# A nanobody interface with the XisI protein

The target was the XisI protein from Roseofilum, possibly a single domain of it: MATLEHLRSAVIQILEELYHYNTSRQEKDVFSEIILDKERDHYLLLDVGWKGKQYIYDSFIHMDIKDGKIWVQRNFTDVDLGEKLAAMGVKKQDIVLGLHSPFIRQFSDYGGV

The starting binder was this nanobody, numbered sequentially along its chain: QVQLVESGGGLVRPGGSLRLSCAASGSDFDIYAMGWYRQAPGKQRELVARITAVGTTLYADSVKGRFTISRDNAKNAVYLQMNSLKPEDTAVYYCNADRLFNPAENYWGQGTQVTVSS

The two are predicted to dock like this:
Amino acid sequence: MATLEHLRSAVIQILEELYHYNTSRQEKDVFSEIILDKERDHYLLLDVGWKGKQYIYDSFIHMDIKDGKIWVQRNFTDVDLGEKLAAMGVKKQDIVLGLHSPFIRQFSDYGGV
Amino acid sequence: QVQLVESGGGLVRPGGSLRLSCAASGSDFDIYAMGWYRQAPGKQRELVARITAVGTTLYADSVKGRFTISRDNAKNAVYLQMNSLKPEDTAVYYCNADRLFNPAENYWGQGTQVTVSS
């Protein structure tokens, strides 16, 4: 079983890798912000700015750690966060796809709370 | 395309040290996250350590404080310094290269055997 420190490190590494990728490809006047709340275990990556006349404020990744489980609350990327976390040593039963209803979670290899 | 070749495995007594090396060939080594995984007989492959392209490290709880991952982008190499080895560390160790935003780019070496025994 992975410790809370391991769970935090895995989540943070994923967000940092995606943050670095985004900043290397960042559109003019749109930038990524990484939010790491280690006290309450809320972890976000979002875009803020302007694309022409359109205001951008889009949290595209959101993960929480609750009761020894990583909750994937939002994932607007092509990255399979569940499989990536598993490859980083997080047991699949300790990963909850929070962006799916409790009913849908029952049909996956991931945890169903 | 990345090809990975591990070296440095062998037989060592408990409490000993080994240093594994992984030589990468191909383009764009410096954009990959690199990792060491291990697989003991009858067990699933597990993460040992991972280092991002910018040097941020992650360790399995079982090796934290004893193992150190590092990379040398000029030499296209990643290393695993293994100290205070225990019999439980006995496994085939595999080098891995991946990119989060391109899951098709996930490359593995052939592995190197580490045996910790009296």
């Amino acid at each position: 079983m992975a410790t809370l420190e391991h769970l935090r490190s895995a989540v943070i590494q994923i967000l940092e890798e995606l943050y670095h990728y985004n900043t290397s490809r960042q559109e003019k006047d749109v930038f990524s912000e990484i939010i790491l709340d280690k006290e309450r275990d809320h972890y976000l990556l979002l875009d803020v700015g302007w694309k022409g006349k359109q205001y951008i404020y889009d949290s595209f990744i959101h993960m929480d750690i609750k009761d020894g489980k990583i909750w994937v609350q939002r994932n607007f990327t092509d990255v399979d966060l569940g499989e990536k976390l598993a490859a980083m040593g997080v047991k699949k039963q300790d990963i909850v796809l929070g962006l799916h209803s409790p009913f849908i979670r029952q049909f996956s290899d991931y945890g169903g709370v | 395309q990345v090809q990975l070749v591990e070296s440095g495995g062998g037989l060592v007594r408990p409490g000993g040290s080994l240093r594994l090396s992984c030589a990468a060939s191909g383009s764009d080594f410096d954009i990959y996250a690199m990792g060491w995984y291990r697989q003991a007989p009858g067990k699933q492959r597990e993460l040992v350590a991972r280092i991002t392209a910018v040097g941020t490290t992650l360790y399995a709880d079982s090796v934290k404080g004893r193992f150190t991952i590092s990379r040398d982008n000029a030499k296209n190499a990643v290393y695993l310094q293994m100290n205070s080895l225990k019999p439980e560390d006995t496994a085939v160790y595999y080098c891995n290269a991946d990119r989060l935003f391109n899951p098709a780019e996930n490359y593995w070496g052939q592995g190197t055997q580490v045996t910790v025994s009296s």

Binding was never measured, and every structure and outcome described here is a computed prediction.

## The CDR2 face and the CDR3 loop

The first variant combined A33S in CDR1 with L58F in CDR2. The binder's Ala33 had only grazed target Glu17, whereas Leu58 lay against target His6, Ser9, Gln13 and Met88. Upon these edits, the complex was predicted to form far less readily, and the starting design remained the baseline. No reliable pose emerged. A rigid ring may have fitted poorly in the leucine's place, although the serine could also have contributed.

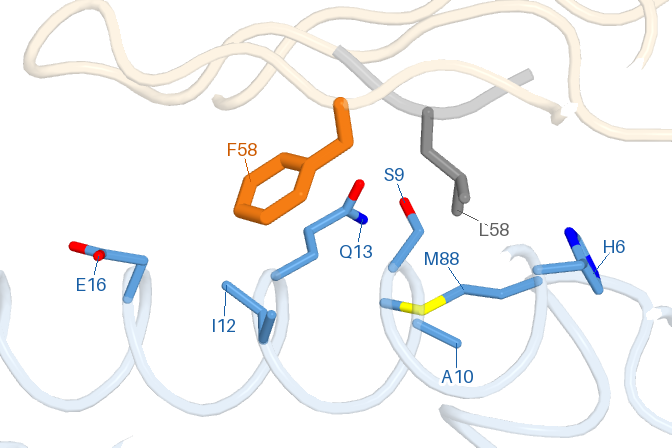
L58F among target His6, Ser9, Gln13 and Met88, with the old side chain in gray, the new one in orange and target residues in blue. Here and below, any dashes link polar atoms that lie close in one sampled model; only those that persist from model to model count as bonds in the text.

The next variant carried R50H, L100T and F101R. In CDR2, Arg50 had hydrogen-bonded to target Gln13, formed a salt bridge with Glu17 and rested on Met88, close to the like charge of Lys84. In CDR3, Leu100 had touched target Ile14, Glu17, Leu18, Val79 and Lys84, and Phe101 had met Tyr21. The variant showed a large loss in predicted affinity and was set aside. It could not be placed with confidence, plausibly because it gave up a long charged side chain and much nonpolar surface at once.

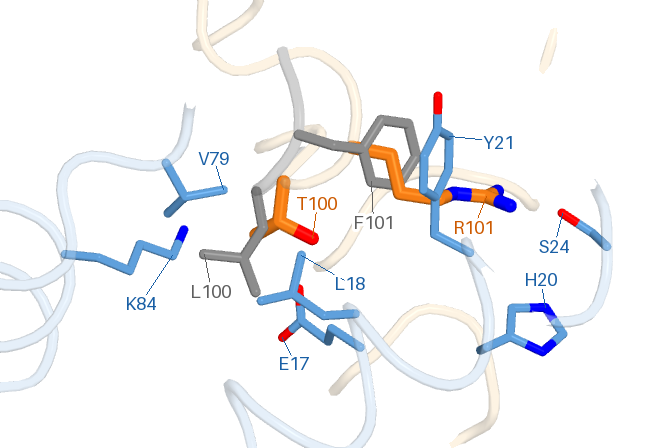
L100T and F101R, laid onto the baseline pose, near target Glu17, Leu18, Tyr21, Val79 and Lys84.

R50Y was then paired with Y59H, replacing the arginine that reached target Gln13 and Glu17 and a CDR2 tyrosine that made a backbone hydrogen bond with target His6. The pair was predicted to be strongly affinity-reducing, and the baseline stood. The binding mode was unresolved. Because a backbone bond requires no particular side chain, the lost arginine seemed the likelier cause.

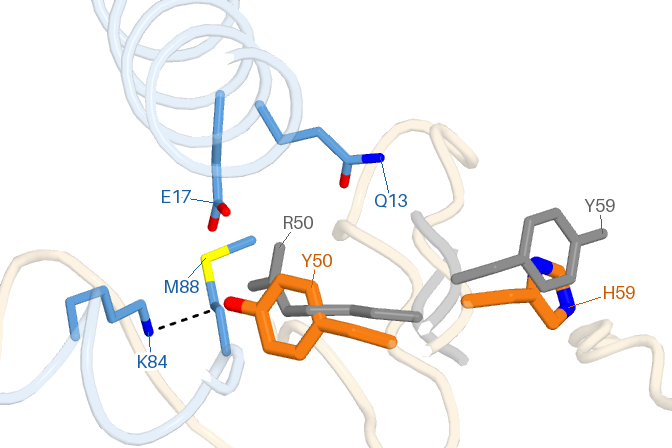
R50Y and Y59H, shown with target Gln13, Glu17, Lys84 and Met88.

R50H, Y59M and F101M altered the same two positions along with the ring that lay on target Tyr21. Together they greatly destabilized the modelled complex and were not kept. No dependable contacts could be read. Histidine is shorter than arginine and mostly uncharged, so it probably could not serve both target Gln13 and Glu17, but its effect was not separable from that of the methionines.

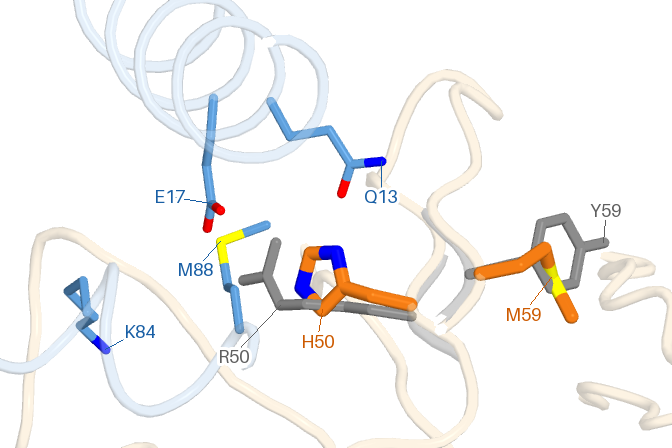
R50H and Y59M, shown with target Gln13, Glu17, Lys84 and Met88.

L58Y and L100F put aromatic rings in place of two binder leucines, the first lying by target His6 and Met88 and the second by Ile14, Leu18 and Val79. For this binder, predicted association was heavily disfavored relative to the baseline, which was retained. The pose was again uncertain. Both variants with a ring at position 58 had now fared badly, suggesting limited room there and leaving the effect of Phe100 itself unknown.

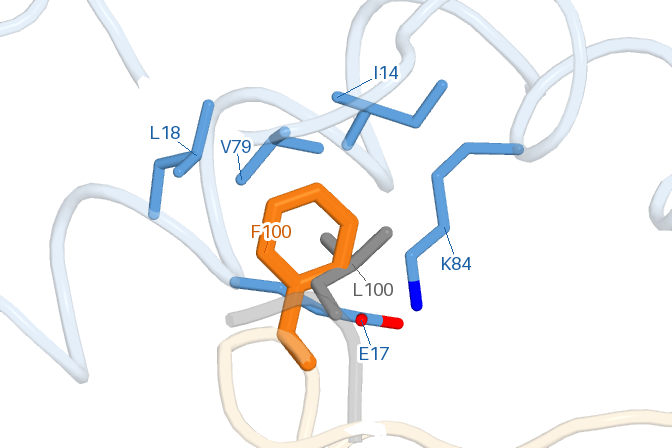
L100F beside target Ile14, Glu17, Leu18, Val79 and Lys84.

## The rim near target His20 and the neighboring loop positions

A further variant introduced V54M, Y59I and R99Y. In CDR2, Val54 had rested on target His20 and Tyr59 had made its backbone bond with His6, while Arg99 in CDR3 had no persistent partner. Bearing these substitutions, the binder was predicted to bind more strongly, and it became the baseline.

Met54 reached target Glu16 as well as His20, Ile59 only brushed His6, and Tyr99 lightly touched Tyr21 and Lys84. The binder's Arg50 also gained a backbone hydrogen bond with target Gln13. The longer methionine may have covered more of the helix surface, and removing Arg99 may have eased repulsion from target Lys84, but neither edit was tested alone.

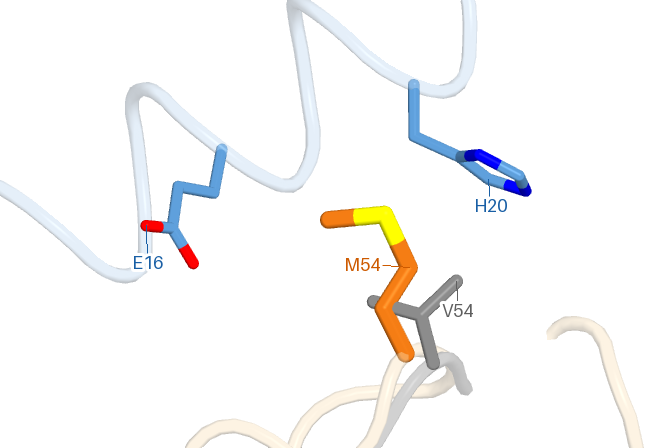
V54M beside target Glu16 and His20.

On this new baseline, M54K, T56S and T57P were made together in CDR2. Met54 had lain on target Glu16 and His20, Thr56 had hydrogen-bonded to Glu16 and made a backbone bond with Gln13, and Thr57 had skimmed Gln13. With these edits the complex was expected to form less readily, so the baseline was unchanged.

Lys54 touched only target His20, and Ser56 kept the Gln13 bond but lost the one to Glu16. Pro57 still skimmed Gln13, and the backbone bond from binder Arg50 disappeared. Weaker engagement of target Glu16 offered a possible explanation. Serine retains a hydroxyl but lacks the methyl group that helps to orient it in threonine.

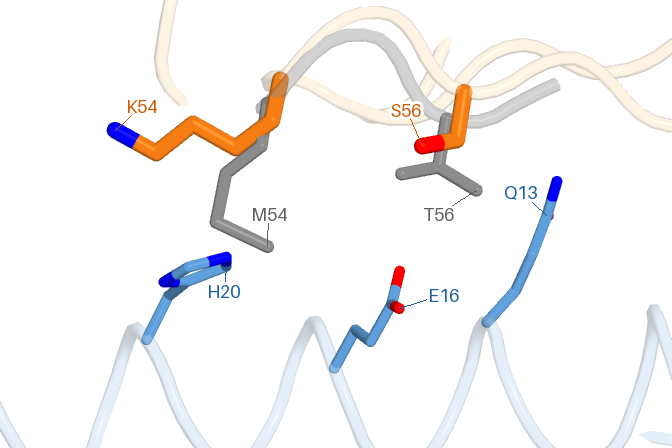
T56S and M54K beside target Gln13, Glu16 and His20.

I59T, L100E and F101Y followed. Ile59 had been in marginal contact with target His6, Leu100 had covered Glu17, Leu18, Val79 and Lys84, and Phe101 now lay across Leu18, Tyr21 and Val79. The calculation indicated a large loss in affinity, and the edits were dropped. No credible pose was found. A carboxylate at position 100 would have faced nonpolar side chains and the like charge of target Glu17, a cost that pairing with Lys84 might not repay.

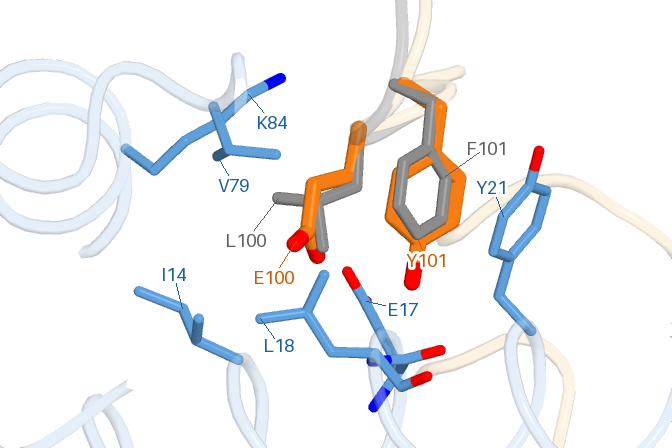
L100E and F101Y, laid onto the baseline pose, near target Glu17, Leu18, Tyr21, Val79 and Lys84.

T57P was next made alone, at the threonine that just reached target Gln13. The edit was predicted to be affinity-enhancing and was carried into the baseline. Pro57 touched Gln13 as lightly as before, and binder Arg50 again lost its backbone bond, so the contacts did not explain the gain. Proline restricts the backbone and may have held CDR2 in a suitable shape. The result also pointed to M54K, T56S or both as the source of the earlier loss.

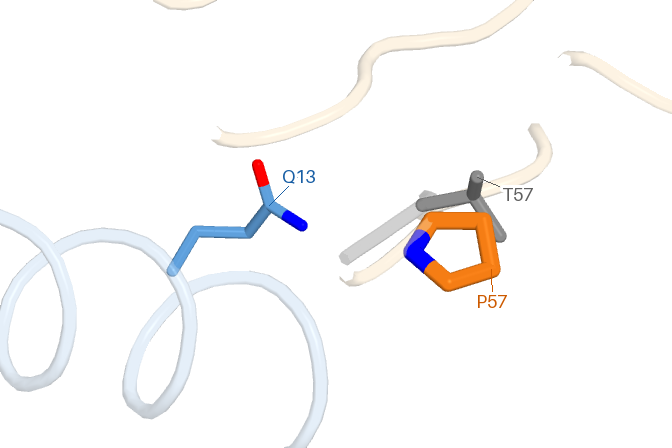
T57P beside target Gln13.

## Side chains around target Glu17, His20 and Lys84

T52S, D98V and L100R were tested as a group. The binder's Thr52 had lain on target Gln13 and Glu17, Asp98 had formed a salt bridge with Lys84 while sitting near Glu17, and Leu100 had occupied the patch around Leu18 and Val79. The group severely destabilized the predicted complex and was discarded. Its placement was unreliable. Removing an acid and adding a base beside target Lys84 may have created repulsion, in addition to the loss of leucine packing.

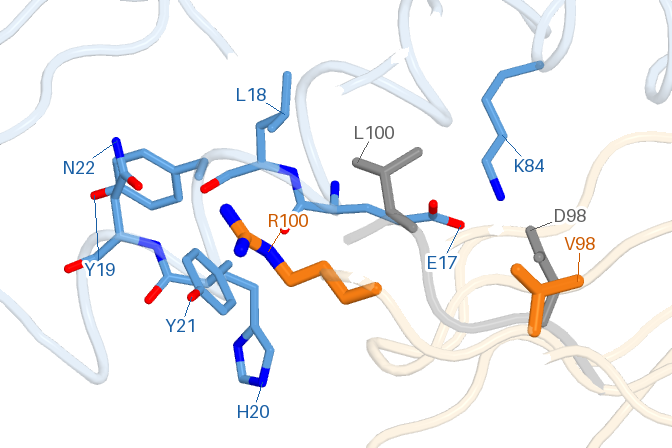
L100R and D98V, laid onto the baseline pose, near target Glu17, Leu18, Tyr21 and Lys84.

Another variant contained I31R, M54R and I59Y. Ile31 in CDR1 had made no lasting contact, Met54 had rested on target His20, and Ile59 had brushed His6. Its computed association was strongly disfavored relative to the baseline, and it was not adopted.

Arg31 found no partner, Arg54 packed against and hydrogen-bonded to target His20, and the restored Tyr59 regained its backbone bond with His6. Binder Leu100 and Asp98 both lost their contact with target Glu17. These changes did not readily account for so large a drop, but they showed that added hydrogen bonds need not improve a prediction. Both variants with a positive charge at position 54 had now fallen short.

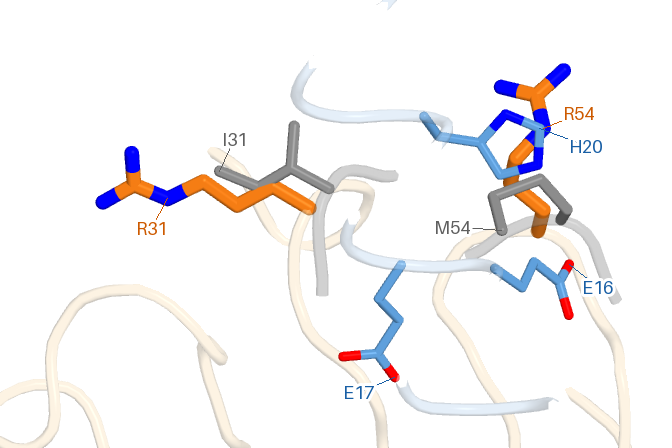
M54R and I31R, shown with target Glu16, Glu17 and His20.

L100G and F101V reduced the CDR3 pair that had covered target Glu17, Leu18, Tyr21, Val79 and Lys84. With these substitutions, the binder was expected to bind far less strongly, and the baseline was kept. No well-defined complex was obtained. Glycine has no side chain and valine only a short one, so the nonpolar patch was probably left exposed, and the loop may also have become more flexible.

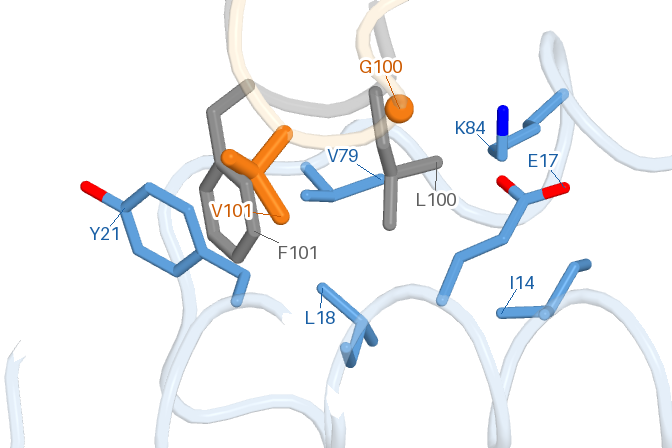
F101V and L100G near target Ile14, Leu18, Tyr21 and Val79.

## Binder positions facing target Gln13 and Met88

R50S and L58M changed two binder residues that both touched target Gln13 and Met88. Arg50 had also paired with Glu17, and Leu58 had lain along His6, Ser9 and Ala10. Upon these edits, the modelled complex formed much less readily, and neither was retained. The pose was indeterminate. Methionine is a fairly conservative replacement for leucine, whereas serine has neither the reach nor the charge of arginine, making R50S the more probable cause.

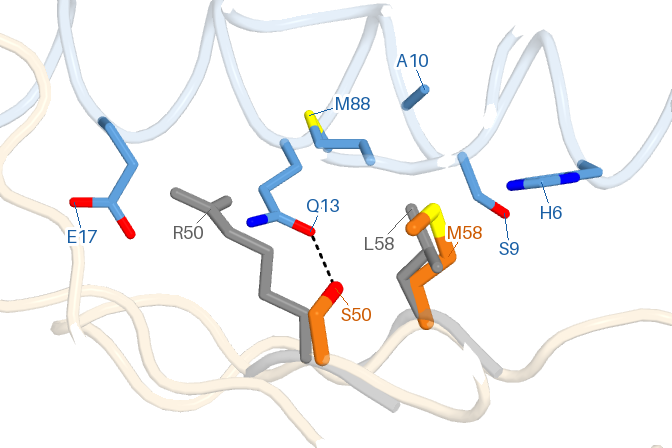
L58M and R50S near target His6, Ser9, Ala10, Gln13, Glu17 and Met88.

R50F was then examined alone, replacing the side chain that linked target Gln13, Glu17 and Met88. It gave a large loss in computed affinity and left the baseline in place. With no trustworthy pose even after a single edit, this was direct evidence that position 50 mattered. Phenylalanine could in principle pack on Met88, but its ring can neither donate a conventional hydrogen bond nor offset a negative charge.

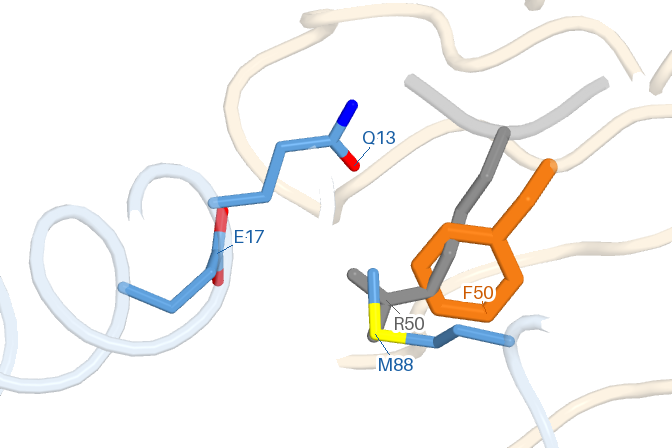
R50F beside target Gln13, Glu17 and Met88.

R50H with D98Q removed the binder's salt bridges to target Glu17 and Lys84, respectively. The combination was predicted to be sharply affinity-reducing and was rejected. It yielded no convincing pose. The result agreed with every other replacement of Arg50, and so revealed little about Asp98 itself.

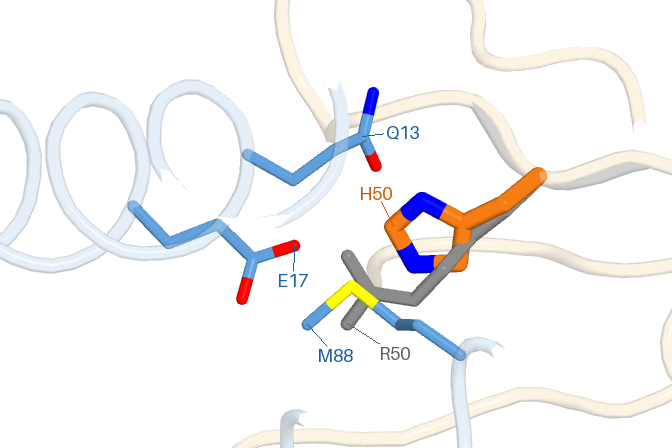
R50H, laid onto the baseline pose, beside target Gln13, Glu17 and Met88.

P57G, L58T and Y99K came next. Pro57 had grazed target Gln13, Leu58 had spanned His6, Ser9, Ala10, Gln13 and Met88, and Tyr99 had settled against Tyr21. These edits greatly destabilized the computed complex and were not carried forward. Its geometry was too uncertain to interpret. Glycine may have loosened CDR2, threonine offered less nonpolar surface than leucine, and lysine returned a positive charge to the vicinity of target Lys84.

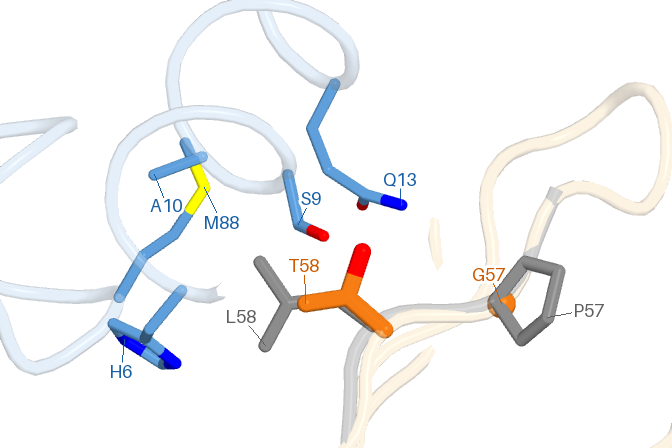
L58T and P57G, laid onto the baseline pose, near target His6, Ser9, Ala10, Gln13 and Met88.

## CDR3 at the patch around target Val79

L100W was combined with N102S. Leu100 had lain on target Glu17, Leu18, Val79 and Lys84, while Asn102 had no regular contact. For this binder, predicted association was favored over the baseline, and both edits were kept.

Trp100 packed against target Ile14, Glu17, Val79 and Lys84, and Ser102 remained without a partner. Binder Thr52 shifted from target Glu17 to Glu16, Met54 reached Tyr19, and Phe101 gained Glu17. Binder Asp98 no longer sat near the like charge of Glu17, while framework Tyr37 lost its hydrogen bond to the backbone of target Ala87. The broad indole ring probably suited the nonpolar patch and the aliphatic parts of its charged neighbors, although a contribution from N102S could not be excluded.

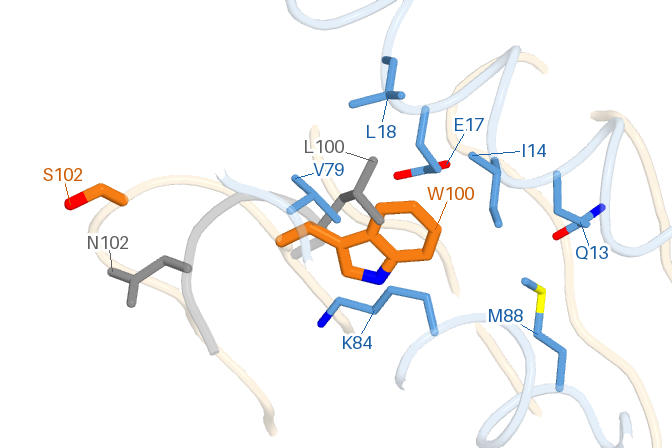
L100W and N102S, shown with target Ile14, Glu17, Leu18, Val79 and Lys84.

## The resulting interface

This last variant was the best overall. It carried V54M, T57P, Y59I, R99Y, L100W and N102S, had a confidently modelled interface, and was predicted to bind far better than the starting design.

Its sequence was: QVQLVESGGGLVRPGGSLRLSCAASGSDFDIYAMGWYRQAPGKQRELVARITAMGTPLIADSVKGRFTISRDNAKNAVYLQMNSLKPEDTAVYYCNADYWFSPAENYWGQGTQVTVSS

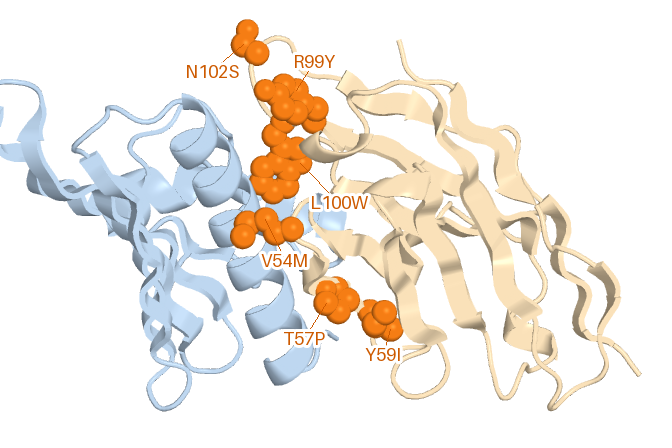
The final complex, with the target in pale blue, the binder in pale orange and the side chains that differ from the start as orange spheres.

The predictions favored a binder anchored by Arg50, Leu58 and the CDR3 pair at positions 100 and 101. Arg50 hydrogen-bonded to target Gln13 and packed on Met88. Its salt bridge with Glu17 was not among the final contacts, so reach and hydrogen bonding may have mattered as much as charge. Position 58 appeared to suit a medium-sized aliphatic side chain, although it was never changed alone. The patch formed by target Ile14, Leu18, Tyr21 and Val79 was best served by large hydrophobic residues, here Trp100 and Phe101.

Around these anchors, the predictions favored proline at binder position 57, and the best design had methionine at 54 against target Tyr19 and His20 and threonines at 52 and 56 bonded to Glu16. Untested framework residues completed the interface, with Leu47 on target Met88, Asp61 on Thr3 and Lys64 paired with Glu5. The change most clearly to be avoided was replacing Arg50. On the evidence of combined edits, the predictions also weighed against aromatic rings at 58, positive charge at 54, and small, polar or charged side chains at 100.